# Editing an antibody against an archaeal winged helix-turn-helix protein

A glutamate near the end of a helix marks the site studied here: in the starting model, both antibody chains reach it. It belongs to the target, a winged helix-turn-helix domain-containing protein from Candidatus Bathyarchaeota, and the binder is an antibody Fv. All structures and binding effects below are computed predictions, not measurements.

Target sequence: MSITYTLMHMSVEEYAKEKLWPILVETVHAIVMYPHHKAYTREVILNEKPDITPAELAMRLKITLGEALVIMHELTEEKRVES

Starting antibody: VH: QVQLVQSGAEVKKPGSSVKVSCKTSGGELDFYLINWVRQAPGQGPEWMGRVLLFNDLINYAQKFQGRITITADKSTSTAYMELSSLTSEDTAIYYCARLDLSQSPKSKEYWGQGTLVTVSS VL: QSVLTQPPSASGTPGQRVTISCSGSSSNIGRSGVNWYQHLPGTAPKLLMSSNNRRASGVPARFSGSKSGTSASLAISGLRSEDEADYYCASADSSLDGYVFGGGTKLTVL

Backbone model:
Amino acid sequence: MSITYTLMHMSVEEYAKEKLWPILVETVHAIVMYPHHKAYTREVILNEKPDITPAELAMRLKITLGEALVIMHELTEEKRVES
Amino acid sequence: QVQLVQSGAEVKKPGSSVKVSCKTSGGELDFYLINWVRQAPGQGPEWMGRVLLFNDLINYAQKFQGRITITADKSTSTAYMELSSLTSEDTAIYYCARLDLSQSPKSKEYWGQGTLVTVSS
Amino acid sequence: QSVLTQPPSASGTPGQRVTISCSGSSSNIGRSGVNWYQHLPGTAPKLLMSSNNRRASGVPARFSGSKSGTSASLAISGLRSEDEADYYCASADSSLDGYVFGGGTKLTVL
Repeated sequence: MSITYTLMHMSVEEYAKEKLWPILVETVHAIVMYPHHKAYTREVILNEKPDITPAELAMRLKITLGEALVIMHELTEEKRVES
Repeated sequence: QVQLVQSGAEVKKPGSSVKVSCKTSGGELDFYLINWVRQAPGQGPEWMGRVLLFNDLINYAQKFQGRITITADKSTSTAYMELSSLTSEDTAIYYCARLDLSQSPKSKEYWGQGTLVTVSS
Repeated sequence: QSVLTQPPSASGTPGQRVTISCSGSSSNIGRSGVNWYQHLPGTAPKLLMSSNNRRASGVPARFSGSKSGTSASLAISGLRSEDEADYYCASADSSLDGYVFGGGTKLTVL
């Protein structure tokens, strides 16, 4: 049974509990303004408030918590790779 | 080549307003963070506010709240800063500074040449 | 009065290492990254350092930055005559809900 077949047959509640991260990432990457939000976070917000939480980021950018979580995770991984 | 060209020097009377323009070239205005900074004679720079158009994010320094308006015109790639109720303490060189986020993480910050505003009776 | 405090002047001879200090508070340097700007006479200011120690594009490695507690420092090694300029530190400030600069340090190369 492929992972694709399993996802196609899961209930809404099963999707909400399972595989949330890959689905969230796909959804966030489809947001037209996501590259702008990520760039502003990388270049400005993290310089000005390095300890910002995803919830605070969401409020500042007027974006969803889900988008903020993906942005913060990806930028944290960028820092790890650079060090 | 990125150039930020500001409007020319102005002499203003107390109580009037000034509107400084900052024309930029290259790239889309939506990717630009534009800061406004002034420097009075013998003083350090003073941040006045900024605009990021793609989210309608405009922030004003508390000191200027109520007297400052920052706007932009995408069709002419020009940002504006208007300061009202001028006093002699507003005499300064006014700068716009642009951060181009489209090249992140290699974003660069560029400054205009400055606009001298002199407020005198 | 600038929110961030810098010495008004500094000097050195070519080849020396000089350090410019910047003193702030828990509402700015203590919780926010520090930027440094170079202002050469007759030109526009230029971003030199961001996030305490990240050199802007094209800035030589002889420029370095650091931060400890509520204070920051810009160091210039191998001092050159073209380094003669005004230097400003800057940081976000949570109590003012804004961005603040130091009063500037005039660096003279003797």

Residues are numbered sequentially along each chain. Antibody residues are labelled heavy or light, and unlabelled residues belong to the target. Each step edits the parent sequence, meaning the best design so far, and is compared with it.

At the start, heavy CDR-H2 lies against Met33, His36, His37 and Tyr40, while CDR-H3 reaches Ala39, Arg42 and Glu43. The light chain meets Asn47 and the glutamate, Glu48.

## Step 1: light Ala92→Trp

Light Ala92, in CDR-L3, rests against Glu48. Our calculations indicate that tryptophan here favors complex formation, so the variant becomes the parent sequence.

The new ring also touches Glu48. Elsewhere, light Tyr99 gains a hydrogen bond to Glu48, light Arg54 forms a salt bridge with Glu43, and heavy Leu57 meets Tyr40. The larger side chain probably fills spare room and helps the surrounding loops settle onto the target.

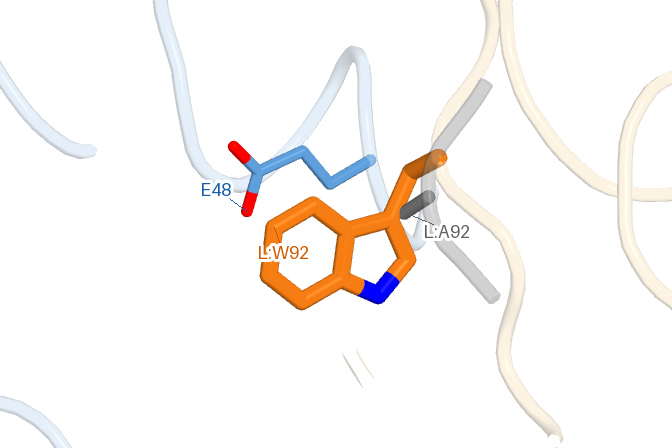
Light Ala92→Trp beside Glu48, with the old side chain gray, the new one orange and target residues blue, as in all close-ups. The close-ups each come from a single predicted structure, whose polar contacts are dashed; the description keeps to bonds found in a majority of the models.

## Step 2: heavy Ser104→Val + light Asn35→Arg

Heavy Ser104, in CDR-H3, touches Ala39 and hydrogen-bonds to Arg42 and Glu43. Light Asn35, in CDR-L1, hydrogen-bonds to Asn47. With both replaced, predicted affinity declines from that of the parent sequence, which is kept.

The valine only grazes Pro35, Ala39 and Arg42, and the arginine finds no stable partner. Both edits give up hydrogen bonds, so either could be responsible.

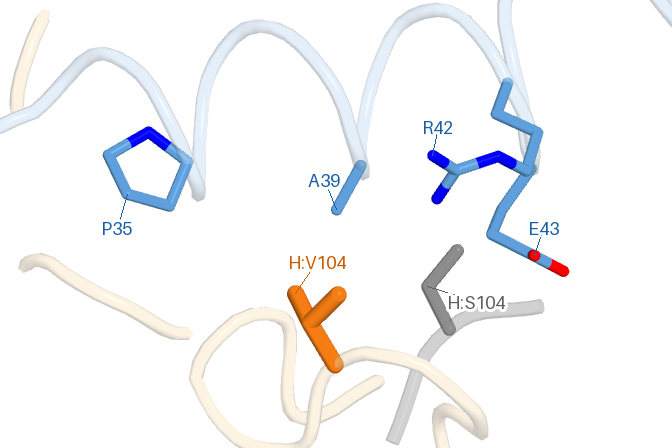
Heavy Ser104→Val with Pro35, Ala39, Arg42 and Glu43.

## Step 3: heavy Arg50→His + heavy Ser107→His

Heavy Arg50, in CDR-H2, forms a salt bridge with Glu48 and a hydrogen bond to Tyr40. Heavy Ser107, in CDR-H3, hydrogen-bonds to Glu43. With histidine at both positions, affinity is expected to decrease, and the pair is dropped.

The hydrogen bonds to Tyr40 and Glu43 survive, but the salt bridge does not. Histidine is shorter than arginine and mostly uncharged, making the lost charge pair a plausible cause, although the second edit may contribute.

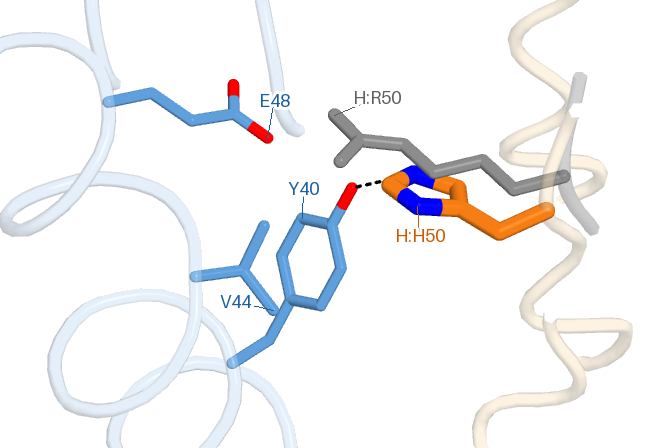
Heavy Arg50→His with Tyr40, Val44 and Glu48.

## Step 4: heavy Arg50→Leu

This edit changes only the arginine that links Tyr40 and Glu48. The calculations indicate that leucine strongly disfavors complex formation, and the parent sequence stands.

The variant cannot be placed reliably on the target, so its contacts are unknown. Leucine offers neither charge nor a side-chain hydrogen bond, and it probably leaves the Glu48 carboxylate without a needed partner.

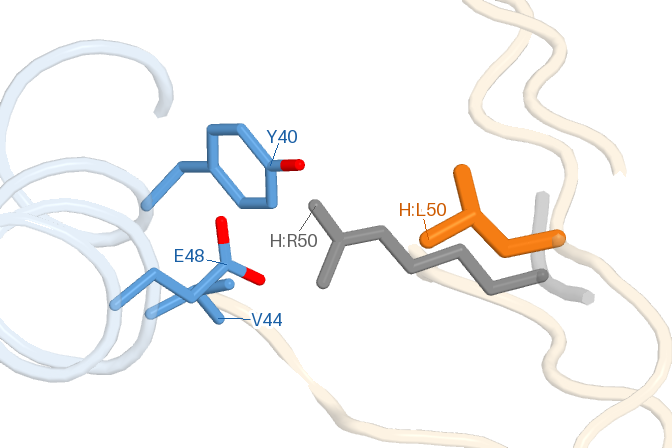
Heavy Arg50→Leu with Tyr40, Val44 and Glu48.

## Step 5: light Ser32→Ala

Light Ser32, in CDR-L1, lies against Glu48 and hydrogen-bonds to its backbone. Predicted affinity with alanine shows no real departure from the parent sequence, so serine stays.

Alanine keeps the contact and loses the hydrogen bond. That bond apparently adds little, perhaps because water can satisfy the same backbone group.

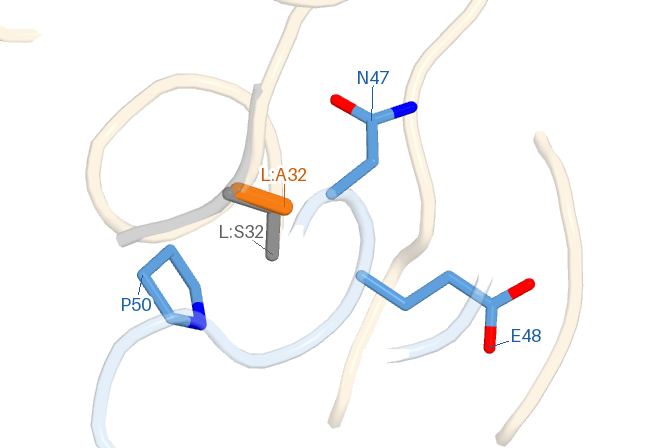
Light Ser32→Ala with Asn47, Glu48 and Pro50.

## Step 6: light Ser51→Asn

Light Ser51, in CDR-L2, hydrogen-bonds to Asn47. With asparagine in its place, computed affinity stays put, and the edit is not carried forward.

The new side chain leans on Asn47 without the hydrogen bond. Either the added contact offsets the loss, or the bond is worth little.

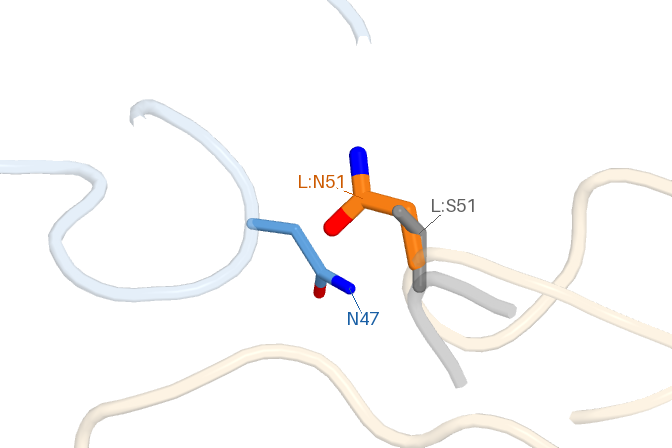
Light Ser51→Asn beside Asn47.

## Step 7: heavy Phe54→Leu

Heavy Phe54, in CDR-H2, covers Met33, His36 and His37. Our calculations find leucine roughly neutral toward complex formation, and phenylalanine is retained.

Leucine still reaches Met33 and His36, though not His37. This patch seems to accept a hydrophobic side chain whether or not it is aromatic.

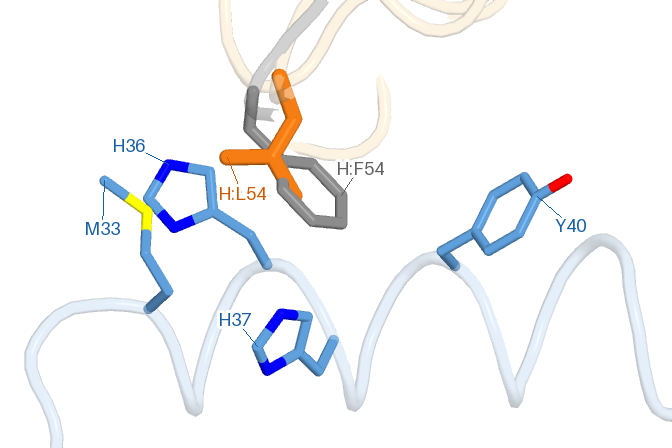
Heavy Phe54→Leu with Met33, His36, His37 and Tyr40.

## Step 8: heavy Arg50→Leu + light Arg31→Ile

Heavy Arg50 bonds to Tyr40 and Glu48. Light Arg31, in CDR-L1, forms a salt bridge with Asp51 but also sits near the like charge of Lys49. Predicted affinity falls far below that of the parent sequence, and both edits are discarded.

Again, no dependable binding arrangement emerges. The heavy edit does comparable damage alone, so we learn only that light Ile31 does not rescue it.

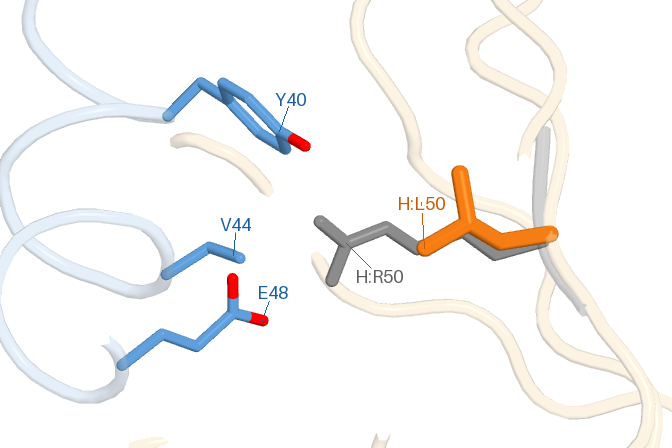
Heavy Arg50→Leu with Tyr40, Val44 and Glu48, the variant laid onto the earlier design's pose.

## Step 9: heavy Phe31→His + light Trp92→Asn

Heavy Phe31, in CDR-H1, touches His36, and light Trp92 touches Glu48. With these replacements, affinity is expected to decrease sharply, so the parent sequence is unchanged.

The model of this complex is too uncertain to read contacts from. Both edits trade a large hydrophobic ring for something smaller and more polar. Lost packing is a reasonable guess, but it cannot be assigned to either position.

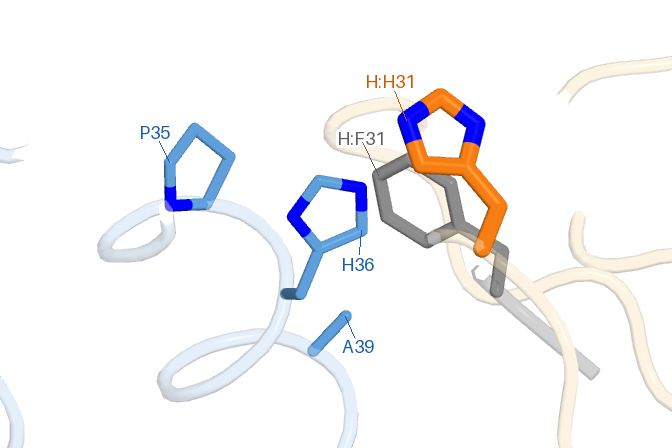
Heavy Phe31→His with Pro35, His36 and Ala39.

## Step 10: heavy Ser102→Asp + light Arg31→Lys

Heavy Ser102, in CDR-H3, has no lasting contact with the target, while light Arg31 sits near Lys49 and pairs with Asp51. The calculations indicate that these edits strongly favor complex formation, and both enter the parent sequence.

Heavy Asp102 hydrogen-bonds to Arg42 through its backbone. Its neighbors engage too: the heavy Leu101 backbone bonds to His36, and heavy Gln103 meets Pro35. Heavy Phe31 extends to Met33, while heavy Arg50 loses its bond to Tyr40 but keeps its salt bridge. Light Lys31 merely brushes Glu48 and Pro50, away from both Lys49 and Asp51.

A better-seated CDR-H3, an acid near Arg42 and less repulsion from Lys49 could all help. Neither edit is tested alone, so neither can claim the gain.

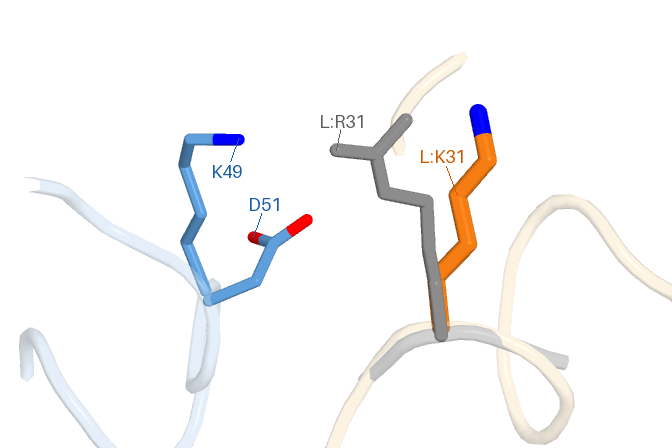
Light Arg31→Lys with Lys49 and Asp51.

## Step 11: light Tyr99→Trp

Light Tyr99, in CDR-L3, lies against Glu48 and hydrogen-bonds to it. With tryptophan, predicted affinity is level with the parent sequence, and tyrosine stays.

Tryptophan preserves both interactions and also touches Asn47. Each residue combines a ring with a hydrogen-bond donor, which probably makes them interchangeable here.

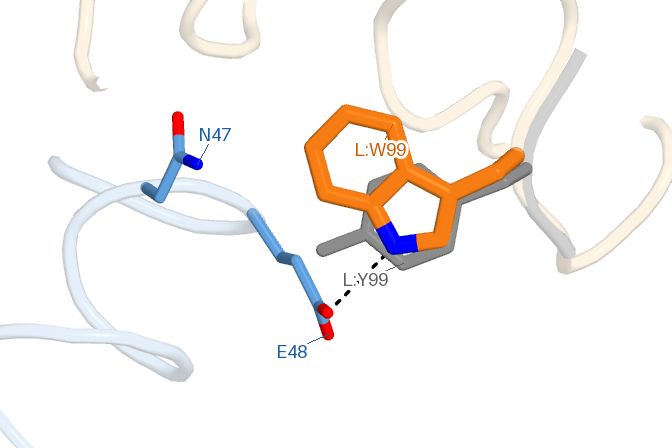
Light Tyr99→Trp with Asn47 and Glu48.

## Step 12: heavy Gln103→Gly

Heavy Gln103, in CDR-H3, rests on Pro35. With glycine there, affinity is predicted to hold about steady, and the edit is set aside.

Glycine only skims Pro35, Ala39 and Arg42, and the backbone bond from heavy Asp102 to Arg42 disappears. This suggests that neither that bond nor the Pro35 contact is the main source of the gain in step 10.

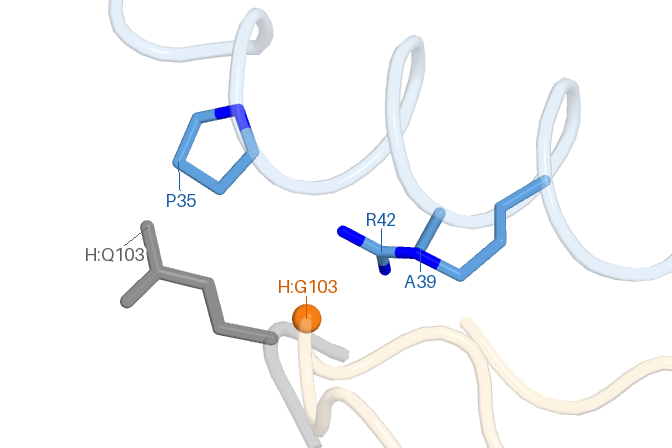
Heavy Gln103→Gly with Pro35, Ala39 and Arg42.

## Step 13: light Val34→Thr

Light Val34, in CDR-L1, makes only glancing contact with Asn47. Our calculations show threonine to be about neutral toward complex formation, so valine remains.

Threonine has nearly the same shape and stays just as peripheral. Its hydroxyl finds no partner on the target, which likely explains the lack of effect.

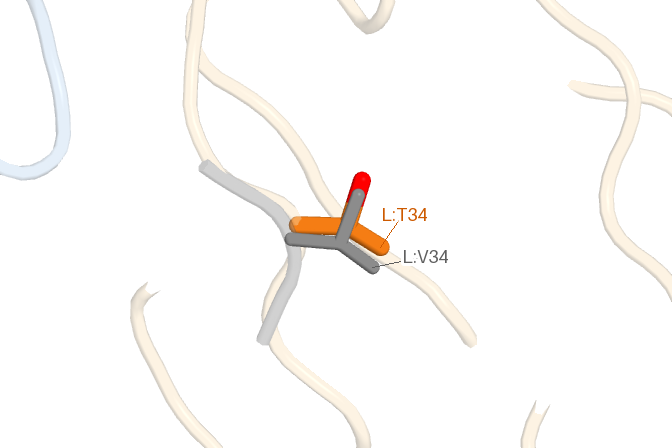
Light Val34→Thr, with no target residue close enough to be drawn.

## Step 14: light Ser51→Thr

In the current parent sequence, light Ser51 bonds to Asn47 through its backbone. Predicted affinity shows no clear change with threonine, and serine is kept.

Threonine also hydrogen-bonds to Asn47. Together with step 6, this suggests that several small polar residues serve equally well.

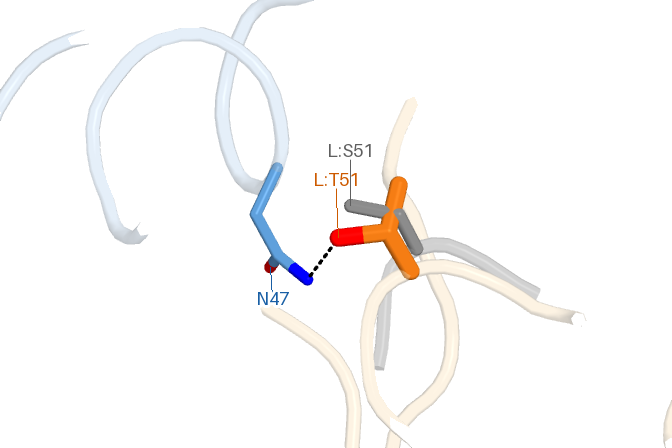
Light Ser51→Thr beside Asn47.

## Step 15: heavy Asn55→Leu

Heavy Asn55, in CDR-H2, began with hydrogen bonds to His37 and the Leu61 backbone, but now only grazes Tyr40, Arg60 and Leu61. With leucine, affinity is expected to increase, and this variant becomes the parent sequence.

Leucine nestles against Tyr40 and Leu61, although heavy Phe54 loses contact with Tyr40. The likely benefit comes from exchanging an idle amide for a similarly sized hydrocarbon that suits these largely nonpolar neighbors.

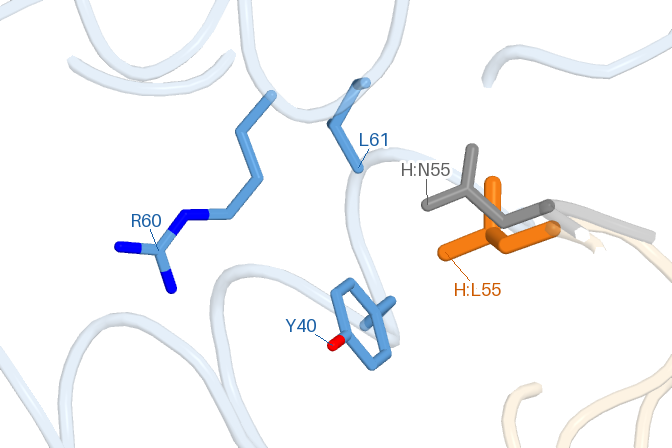
Heavy Asn55→Leu with Tyr40, Arg60 and Leu61.

## Step 16: heavy Phe31→Asp + light Ser32→Asn

Heavy Phe31 now covers Met33 and His36, and light Ser32 touches Glu48 and bonds to its backbone. The calculations indicate that this pair strongly disfavors complex formation, and it is rejected.

Heavy Asp31 keeps His36 but loses Met33, while light Asn32 touches Glu48 without the hydrogen bond. Step 5 suggests that bond is dispensable, which casts suspicion on placing a charge beside a hydrophobic patch. Asparagine is bulkier than alanine, however, and may carry its own cost.

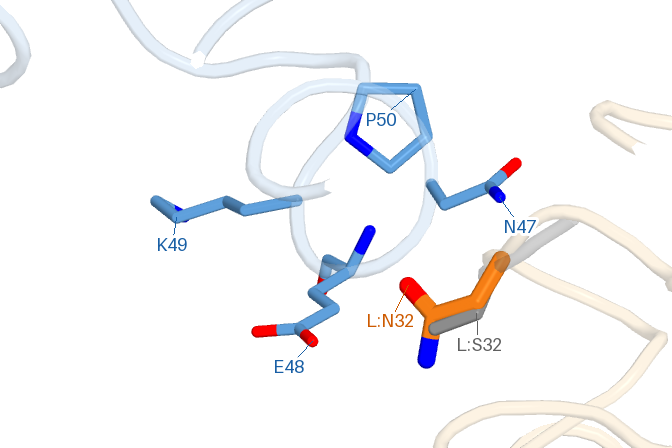
Light Ser32→Asn with Asn47, Glu48, Lys49 and Pro50.

## Step 17: heavy Ser107→Asp + light Ser32→Pro

Heavy Ser107 hydrogen-bonds to Glu43, and light Ser32 to the Glu48 backbone. Predicted affinity drops steeply from that of the parent sequence, so neither edit is kept.

Heavy Asp107 loses contact with the target, plausibly because Glu43 repels it. Light Pro32 still touches Glu48, but its hydrogen bond is gone, as are those from light Asn35 and light Ser51 to Asn47. Light Lys31 gains a salt bridge with Asp51, evidently too little to compensate. Proline may distort CDR-L1, though the two effects cannot be separated.

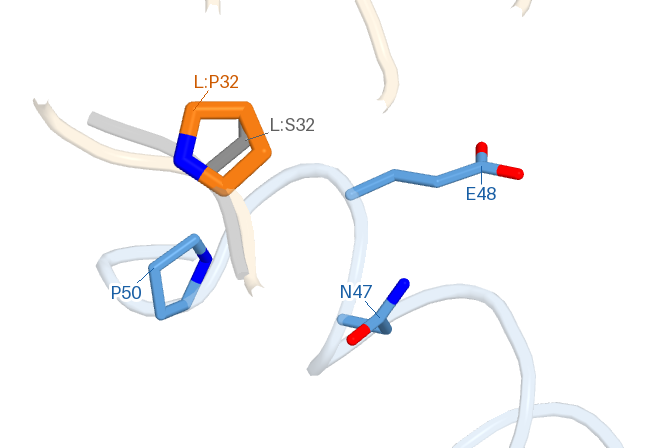
Light Ser32→Pro with Asn47, Glu48 and Pro50.

## The resulting antibody

The best design is the one from step 15, carrying heavy Asn55→Leu + heavy Ser102→Asp + light Arg31→Lys + light Ala92→Trp. It is predicted to bind far better than the starting antibody, and its interface is modelled with confidence.

Final antibody: VH: QVQLVQSGAEVKKPGSSVKVSCKTSGGELDFYLINWVRQAPGQGPEWMGRVLLFLDLINYAQKFQGRITITADKSTSTAYMELSSLTSEDTAIYYCARLDLDQSPKSKEYWGQGTLVTVSS VL: QSVLTQPPSASGTPGQRVTISCSGSSSNIGKSGVNWYQHLPGTAPKLLMSSNNRRASGVPARFSGSKSGTSASLAISGLRSEDEADYYCASWDSSLDGYVFGGGTKLTVL

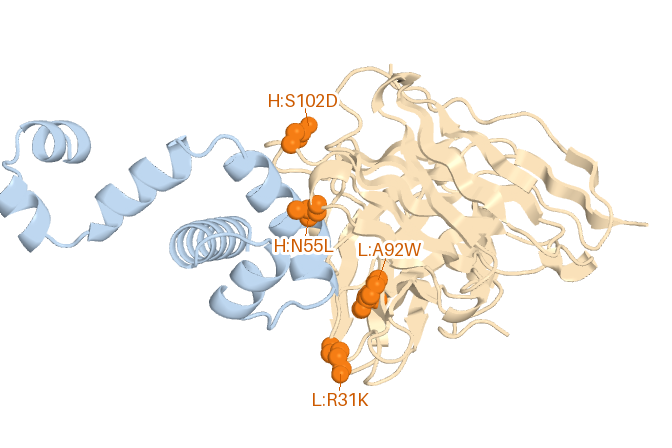
The whole final complex, with the target pale blue, the antibody pale orange and side chains that differ from the start as orange spheres.

## What this target wants from a binder

Around Glu48, the predictions favor a long, positively charged side chain at heavy 50, supported by tryptophan at light 92 and an aromatic hydrogen-bond donor at light 99. Replacing heavy Arg50 with leucine is the most damaging single edit modelled.

Over Met33, His36, Tyr40 and Leu61, they favor hydrophobic cover: phenylalanine at heavy 31, phenylalanine or leucine at heavy 54, and leucine at heavy 55. Heavy Leu52, Leu57 and Leu101 also meet Tyr40, though none was edited.

Along Arg42, Glu43 and Asn47, the favored design keeps small polar residues at heavy 104, heavy 107 and light 35, with light Arg54 paired to Glu43. Heavy Asp102 and light Lys31 are supported as a pair. Heavy 103, light 34 and light 51 tolerate the substitutions tried, and light 32 accepts serine or alanine.

On the weaker evidence of paired edits, the predictions argue against polar replacements for heavy Phe31 or light Trp92, an acid facing Glu43, and asparagine or proline at light 32.